Side-chain changes in a minibinder against a halobacterial output domain

The binder covered a surface of the Halorussus halobacterial output domain-containing protein made up of a helical stretch, an exposed β-strand and the loop between them. It was an 85-residue minibinder that met this surface with its first strand and second helix. All structures were modeled, and every effect on binding described here is a prediction drawn from them.

Target sequence: MSEKQSAVRRKTLLTHELEADQTPSEGVVAAVSSASGTDPGAMEPLATSIDPDAVDALFADHYDGTARGTGLVQFSYAGYEVVVNGDGLVSVLDDS

Starting binder sequence: ERRFRRVWDDGSRIVLVWRPDGALVAEVILDAPGNSVSADADGSGVLSKRIRRALVALQRRHPDLISREDLDALIAIYRSLAAAQ

Predicted complex (target, then binder):
Amino acid sequence: MSEKQSAVRRKTLLTHELEADQTPSEGVVAAVSSASGTDPGAMEPLATSIDPDAVDALFADHYDGTARGTGLVQFSYAGYEVVVNGDGLVSVLDDS
Amino acid sequence: ERRFRRVWDDGSRIVLVWRPDGALVAEVILDAPGNSVSADADGSGVLSKRIRRALVALQRRHPDLISREDLDALIAIYRSLAAAQ
């Protein structure tokens, strides 16, 4: 159902700013850990939901075509929707 | 249903959607405001090859939007979504 308006309304539970030494995939785990209250070591591995190296590769610097910027990536992890923005912000959204 | 979205600053996007019937489809939307090209895979048992071919064809049509490295990452992400159920 592509036209359901209520399905696009989501609340941001928290926003995590990536640290200089933190990869996007590491930031995703940290952000969802914070949102869920689950210790990172007890978290469902990100790899069971999405390839972490592939997510990181999408945010590597883009030598050609960077006029479009890095944008964002959105996917589901551990019962949340996660948005990774090229500006270094990771947002955790309420999946329901 | 689960989905993966890659959205660039110009509004171009690739959406992978896991449907409840177990099918995974790729939809490509080029240019804001919403010029779009859909690339679907058949919901049957050879889905990963068809989706990979669609992503390769998409990259060939739009090499200035999708680098080869982006293509490789999107293929890896597609495979991980299929494995995750």
């Amino acid at each position: 159902m592509s036209e359901k308006q209520s399905a696009v309304r989501r609340k941001t539970l928290l926003t995590h700013e990536l640290e200089a030494d933190q990869t996007p995939s590491e930031g995703v785990v940290a952000a969802v850990s914070s949102a869920s209250g689950t210790d990172p070591g007890a978290m469902e591995p990100l790899a069971t939901s999405i390839d972490p190296d592939a997510v990181d590769a999408l945010f590597a610097d883009h030598y050609d075509g960077t006029a479009r910027g890095t944008g964002l990536v959105q996917f589901s992890y551990a019962g949340y929707e996660v948005v990774v923005n090229g500006d270094g912000l990771v947002s955790v959204l309420d999946d329901s | 249903e689960r989905r993966f979205r890659r959205v660039w600053d110009d509004g171009s996007r690739i959406v992978l959607v896991w449907r409840p019937d177990g099918a995974l489809v790729a939809e490509v939307i080029l240019d804001a405001p919403g010029n779009s090209v859909s690339a679907d895979a058949d919901g049957s048992g050879v889905l990963s090859k068809r989706i990979r071919r669609a992503l390769v064809a998409l990259q060939r049509r739009h090499p200035d939007l999708i680098s080869r490295e982006d293509l490789d990452a999107l293929i890896a992400i597609y495979r991980s979504l299929a494995a995750a159920q």

In the starting model, the backbone of binder Arg5 and Val7 paired with target Gln74 and Leu72, while binder Phe4 lay against target Ile50, Val73 and Phe75. On the binder helix, Ala73 and Ile77 covered target Ala54 and Leu58, Ile77 also reached Ile50, and Ser80 hydrogen-bonded to the backbone of target Asp51. A script chose the changes, all in the binder. Each design was built on and compared with the best one so far, called the template.

With D9F, predicted binding came out level with the template. Binder Asp9, in a loop, had only grazed target Gly69, Thr70 and Gly71, and the phenylalanine found no lasting contact. The binder shifted, bringing its Leu81 onto target Ile50 but giving up the Phe4 contacts with target Ile50 and Val73 and the Arg5 backbone bond to target Gln74. The starting binder remained the template.

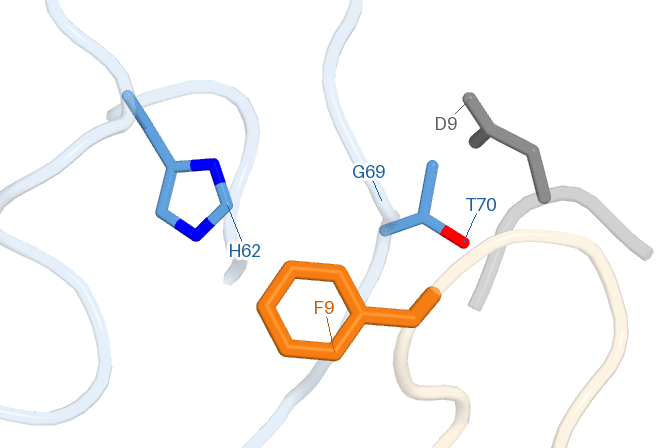
D9F near target His62, Gly69 and Thr70, with the old binder laid onto the new pose (old side chain gray, new one orange, target residues blue). Throughout, dashed lines are the polar contacts of just the one model drawn; the description keeps to bonds found in a majority of the models.

The binder bearing I66M underperformed the template in the predictions. Loop residue Ile66 had made only slight contact with target Arg68, and the variant could not be placed reliably. So marginal a contact did not explain the loss.

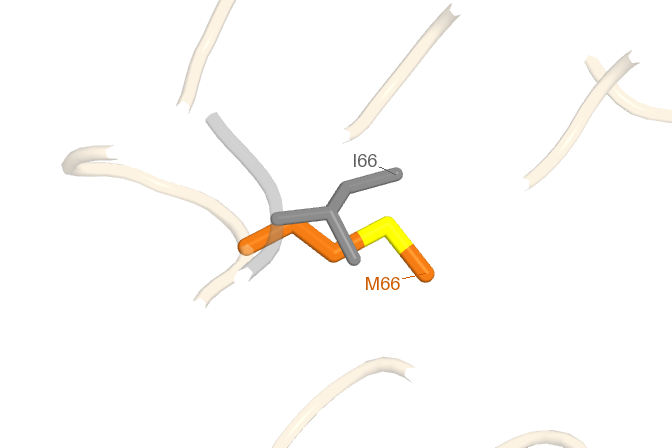
I66M, with no target residue near enough to draw.

Given R3S/D10Y/L65F/A76L, the design was expected to fall short of the template, and its placement was uncertain. Binder Arg3 had skimmed target Gln74 to Ser76, Leu65 had brushed target Arg68, and Ala76 had sat lightly by target Asp51 and Ala54; Asp10 had no regular partner. Larger side chains at the rim may have crowded the fit, but no single change could be blamed.

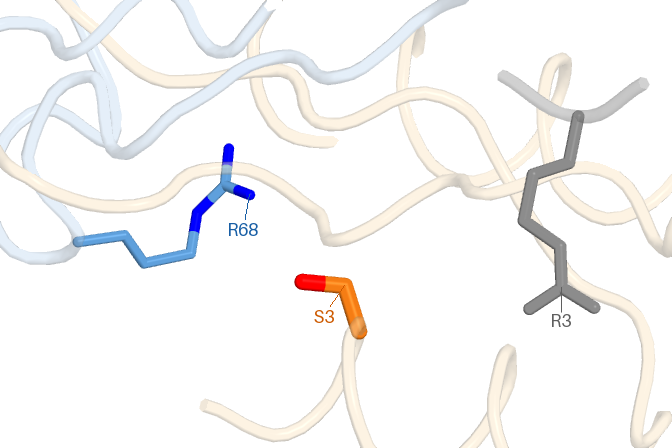
R3S, with the variant laid onto the template's pose and target Arg68 drawn.

With R3Y/F4V/R5K/D64W, the design was predicted to come out behind the template, and no dependable binding mode emerged. Binder Arg3 and Asp64 had been peripheral, but Phe4 had covered hydrophobic target residues and the Arg5 side chain had hydrogen-bonded to target Gln74. Valine has much less reach than phenylalanine, a plausible cost that could not be separated from the other changes.

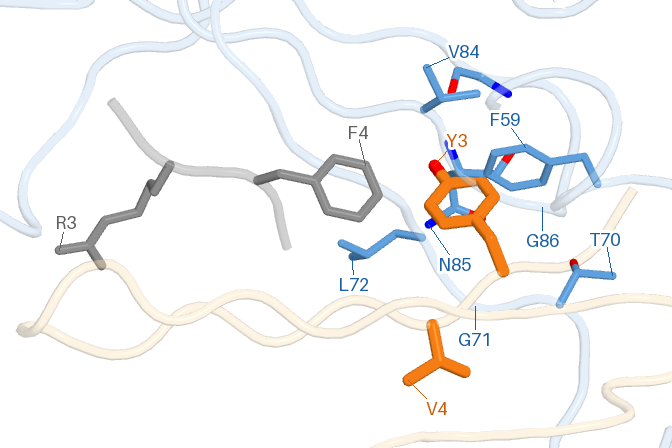
R3Y and F4V, with the variant laid onto the template's pose and target Phe59, Thr70, Gly71 and Leu72 among the residues drawn.

The binder bearing D70E performed like the template in the modeling. Asp70, on the second helix, had only approached target Leu58, His62 and Arg68, whereas the longer glutamate rested on Leu58 and hydrogen-bonded to His62. Binder Phe4 also reached target Leu58, but binder Glu69 came close to the like charge of target Asp61, possibly offsetting these gains. The change was not kept.

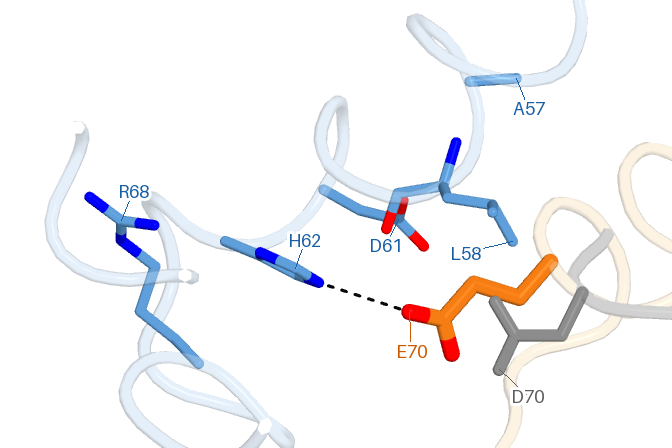
D70E beside target Ala57, Leu58, Asp61, His62 and Arg68.

Given A73L, the design was expected to equal the template. Leucine kept the helix contacts that alanine had made with target Ala54 and Leu58 and extended to Ala57. Binder Glu69 gained a hydrogen bond to target His62 and binder Asp70 a salt bridge to target Arg68, while binder Arg6 lost its bond to the backbone of target Thr70. The site evidently had room for more bulk without rewarding it, and alanine was retained.

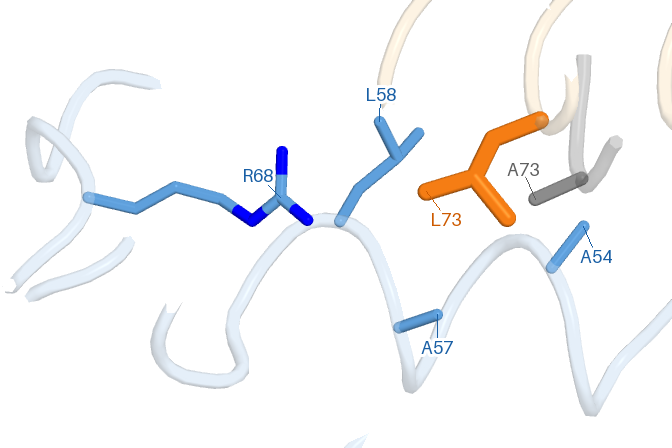
A73L beside target Ala54, Ala57, Leu58 and Arg68.

With R5Y, predicted binding came out behind the template. Binder Arg5 had engaged target Gln74 through both backbone and side chain, and the tyrosine variant had no well-defined placement. Tyrosine can make the same backbone bond, so the loss suggested that a rigid ring suited this spot less than a long, flexible polar chain.

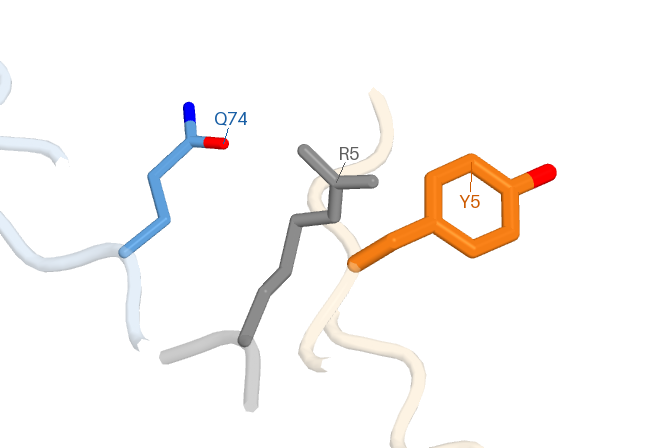
R5Y next to target Gln74.

The binder bearing D40E was predicted to outperform the template. Neither aspartate nor glutamate at this site on the fourth strand had a persistent target contact, so the interface offered no explanation. This design became the template.

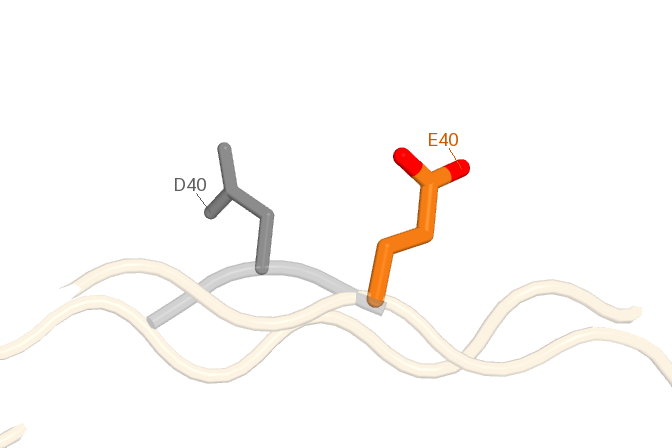
D40E, with no target residue in drawing range.

Given V25R/D64N/R68P/Y78F, the design was expected to surpass the template. Binder Arg68 had grazed target Asp64, but none of the new side chains held a target contact. Elsewhere, binder Leu81 settled onto target Ile50 and binder Asp70 left target Leu58. Proline often suits the start of a helix and might have steadied the second one, although its effect was not isolated. All four changes were carried forward.

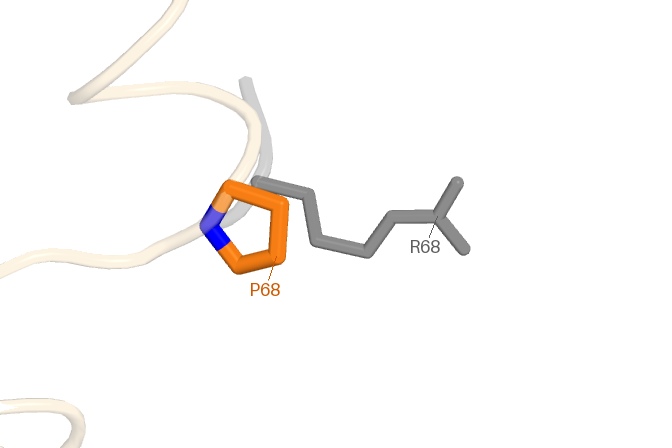
R68P, with no target residue close enough to show.

With P20R, the design was predicted to come out behind the template. Neither residue at this loop position engaged the target, yet the binder shifted, losing the Phe4 contacts with target Ile50 and Val73 and the Arg5 backbone bond to target Gln74. The effect appeared to be indirect.

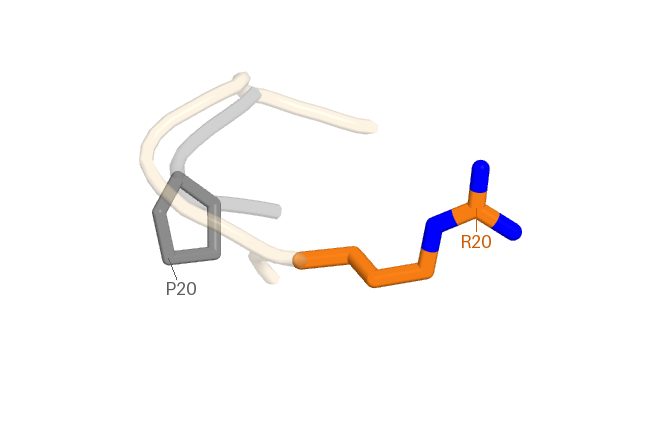
P20R, with the old binder laid onto the new pose and no target residue within range.

The binder bearing R3L/F4H/R5T/S80Y underperformed the template by a wide margin in the predictions and could not be positioned with confidence. Binder Arg3 had been marginal, but Phe4 had lain on target Ile50 and Val73, Arg5 had bonded to target Gln74, and Ser80 had fitted against target Ile50 and Asp51. A more polar ring at position 4, a shorter chain at 5 and a bulky ring at 80 were all possible causes.

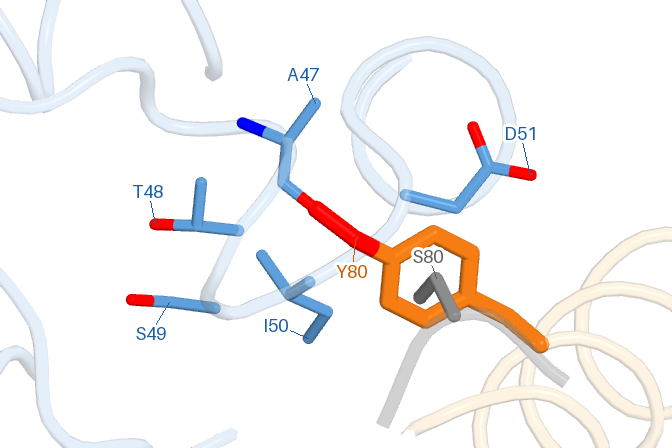
S80Y beside target Ala47, Thr48, Ser49, Ile50 and Asp51.

Given R3M/R6Y/A76Y/A84Q, the design was expected to fall far short of the template, with no reliable placement. Binder Arg6 had hydrogen-bonded to the backbone of target Leu72 and Ala84 had rested on target Ser49, while Arg3 and Ala76 made only glancing contacts. Loss of the arginine's bond or crowding where the alanines had been could have contributed.

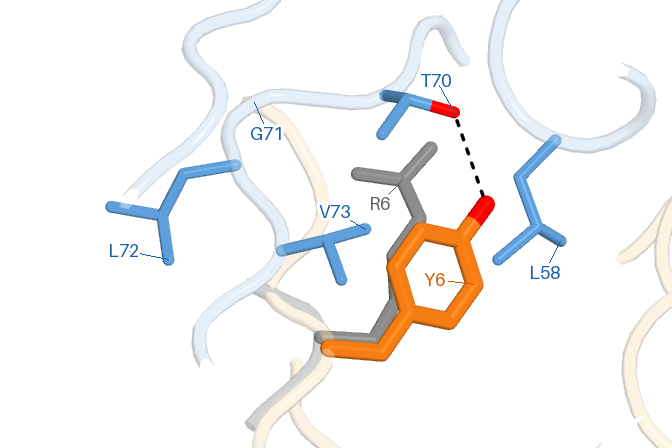
R6Y near target Leu58, Thr70, Gly71, Leu72 and Val73.

With D42N, predicted binding came out level with the template. This position on the binder's fourth strand had no stable target contact before or after, consistent with its charge mattering little. The template was unchanged.

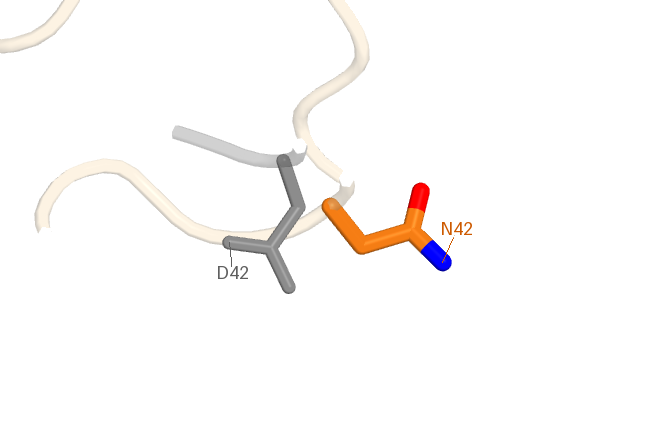
D42N, with no target residue near enough to appear.

The binder bearing P20R/L24P/S44E underperformed the template in the modeling. All three loop positions lacked lasting target contacts in both designs, but the binder adopted a different pose. P20R alone had already been unfavorable on this template, so the result said little about the other two changes.

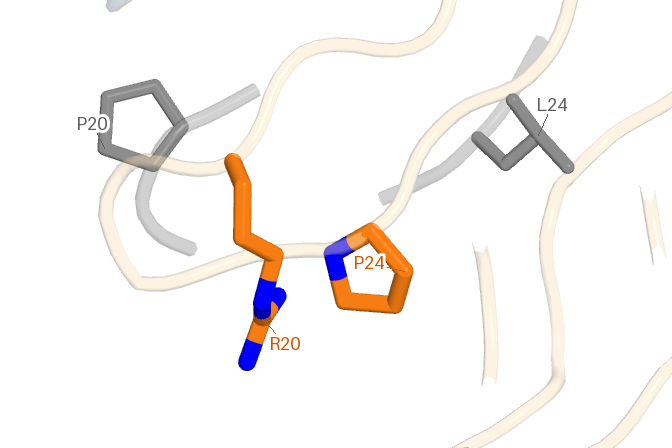
P20R and L24P, with the old binder laid onto the new pose and no target residue close enough to draw.

Given I77F, the design was expected to fall well short of the template. Binder Ile77 had nestled among target Ile50, Ala54, Val55 and Leu58, and the variant had no trustworthy placement. Because phenylalanine is also hydrophobic, this single change pointed to size and shape: the ring was probably too large for the space between the helices.

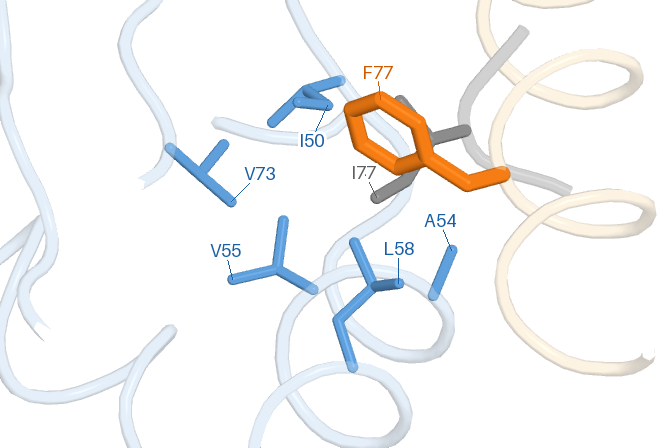
I77F among target Ile50, Ala54, Val55, Leu58 and Val73.

With E69N/I77R/L81M, the design was predicted to come out far behind the template, and its binding mode was unresolved. Binder Glu69 had lightly contacted target His62 and Tyr63, and Leu81 had covered target Ile50. Arginine at position 77 would bring both length and charge into the hydrophobic patch, making it the likeliest cause, though it was not tested alone.

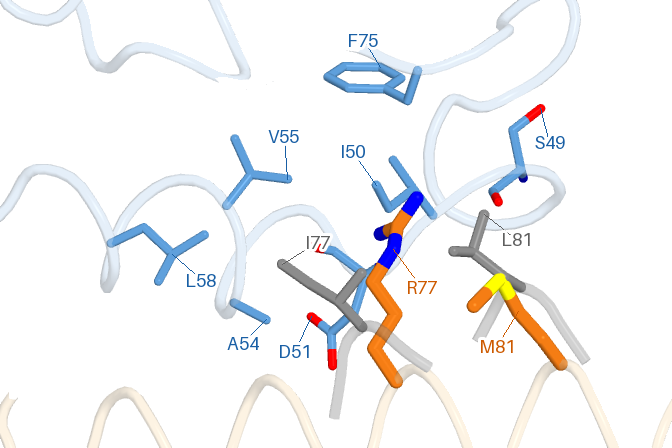
I77R and L81M near target Ile50, Ala54, Val55, Leu58 and Phe75, with the variant laid onto the template's pose.

The binder bearing V15D/L24P/H62Y was predicted to outperform the template by a wide margin. None of these positions, one on the second strand and two in loops, held a target contact before or after. Nevertheless, binder Phe4 extended onto target Leu58 and Phe75, and binder Arg6 moved its hydrogen bond from the backbone of target Leu72 to that of Leu58. The binder's Arg5 side chain let go of target Gln74, although the backbone pairing remained. The changes may have reseated the first strand indirectly, and together they were adopted into the template.

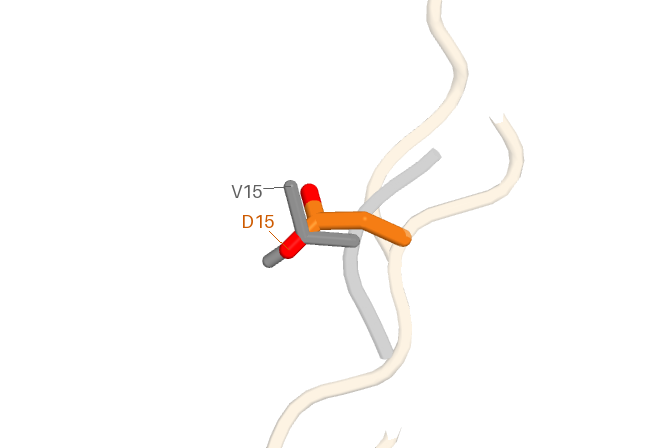
V15D, with no target residue within drawing distance.

Given F4Q/E69N/A73L, the design was expected to fall far short of the template and could not be placed securely. Binder Phe4 had spanned target Ile50, Leu58, Val73 and Phe75, and Glu69 had lain against target His62 and Tyr63, bonding to the latter's backbone. A73L, facing target Ala54 and Leu58, had been neutral on an earlier template. Suspicion therefore fell mainly on the polar glutamine in a hydrophobic site and on the shorter asparagine.

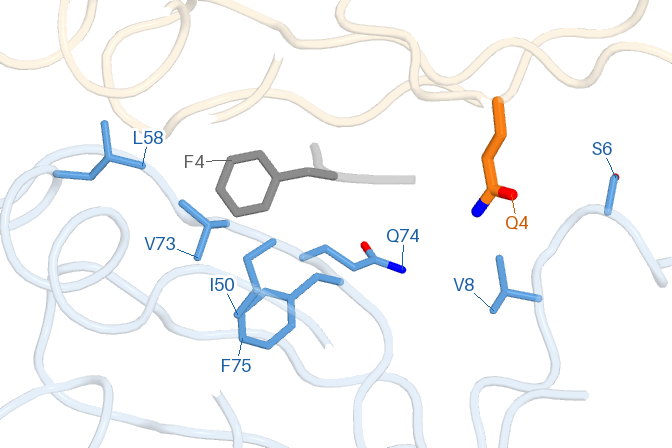
F4Q near target Ile50, Leu58, Val73 and Phe75, with the variant laid onto the template's pose.

With P20R/A23E/D42N, predicted binding came out level with the template. None of the three positions engaged the target, although binder Leu81 lost its contact with target Ile50. The earlier penalty of P20R thus seemed to depend on the surrounding sequence. These changes were not kept.

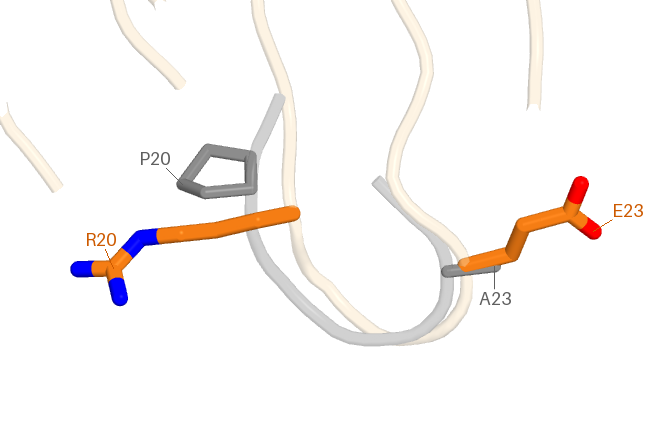
P20R and A23E, with no target residue near enough to show.

The best design overall carried V15D/L24P/V25R/D40E/H62Y/D64N/R68P/Y78F. It had a confidently modeled interface and was predicted to bind far better than the starting binder.

Final binder sequence: ERRFRRVWDDGSRIDLVWRPDGAPRAEVILDAPGNSVSAEADGSGVLSKRIRRALVALQRRYPNLISPEDLDALIAIFRSLAAAQ

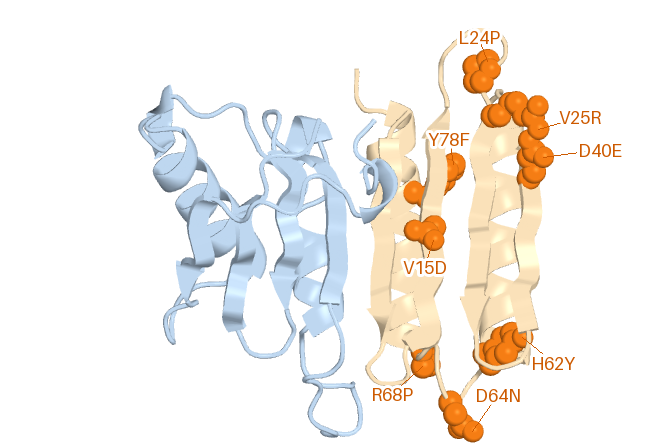
The final complex, with the target pale blue, the binder pale orange and side chains that differ from the start shown as orange spheres.

The predictions favored a binder that paired with the target strand while covering the adjacent hydrophobic patch. Binder Arg5 and Val7 supplied the backbone bonds to target Gln74 and Leu72, with arginine preferred over tyrosine at position 5. The patch around target Ile50, Ala54, Leu58, Val73 and Phe75 was best served by an aromatic ring at binder position 4 and a compact aliphatic chain at 77. Alanine or leucine suited position 73, while a small Ser80 bonded to the backbone of target Asp51 and Leu81 covered target Ile50. At the rim, binder Arg6 bonded to target backbone, Asp9 met target Thr70 and Gly71, Glu69 met target His62 and Tyr63, and Asp70 formed a salt bridge with target Arg68.

The predictions most clearly disfavored phenylalanine at position 77. Designs with charge there, smaller or polar residues at 4, or added bulk at 76 or 80 also fared poorly, although those changes came only in combination. Every predicted gain came from positions without steady target contacts, so the modeling favored preserving the contact residues and varying the scaffold that holds them.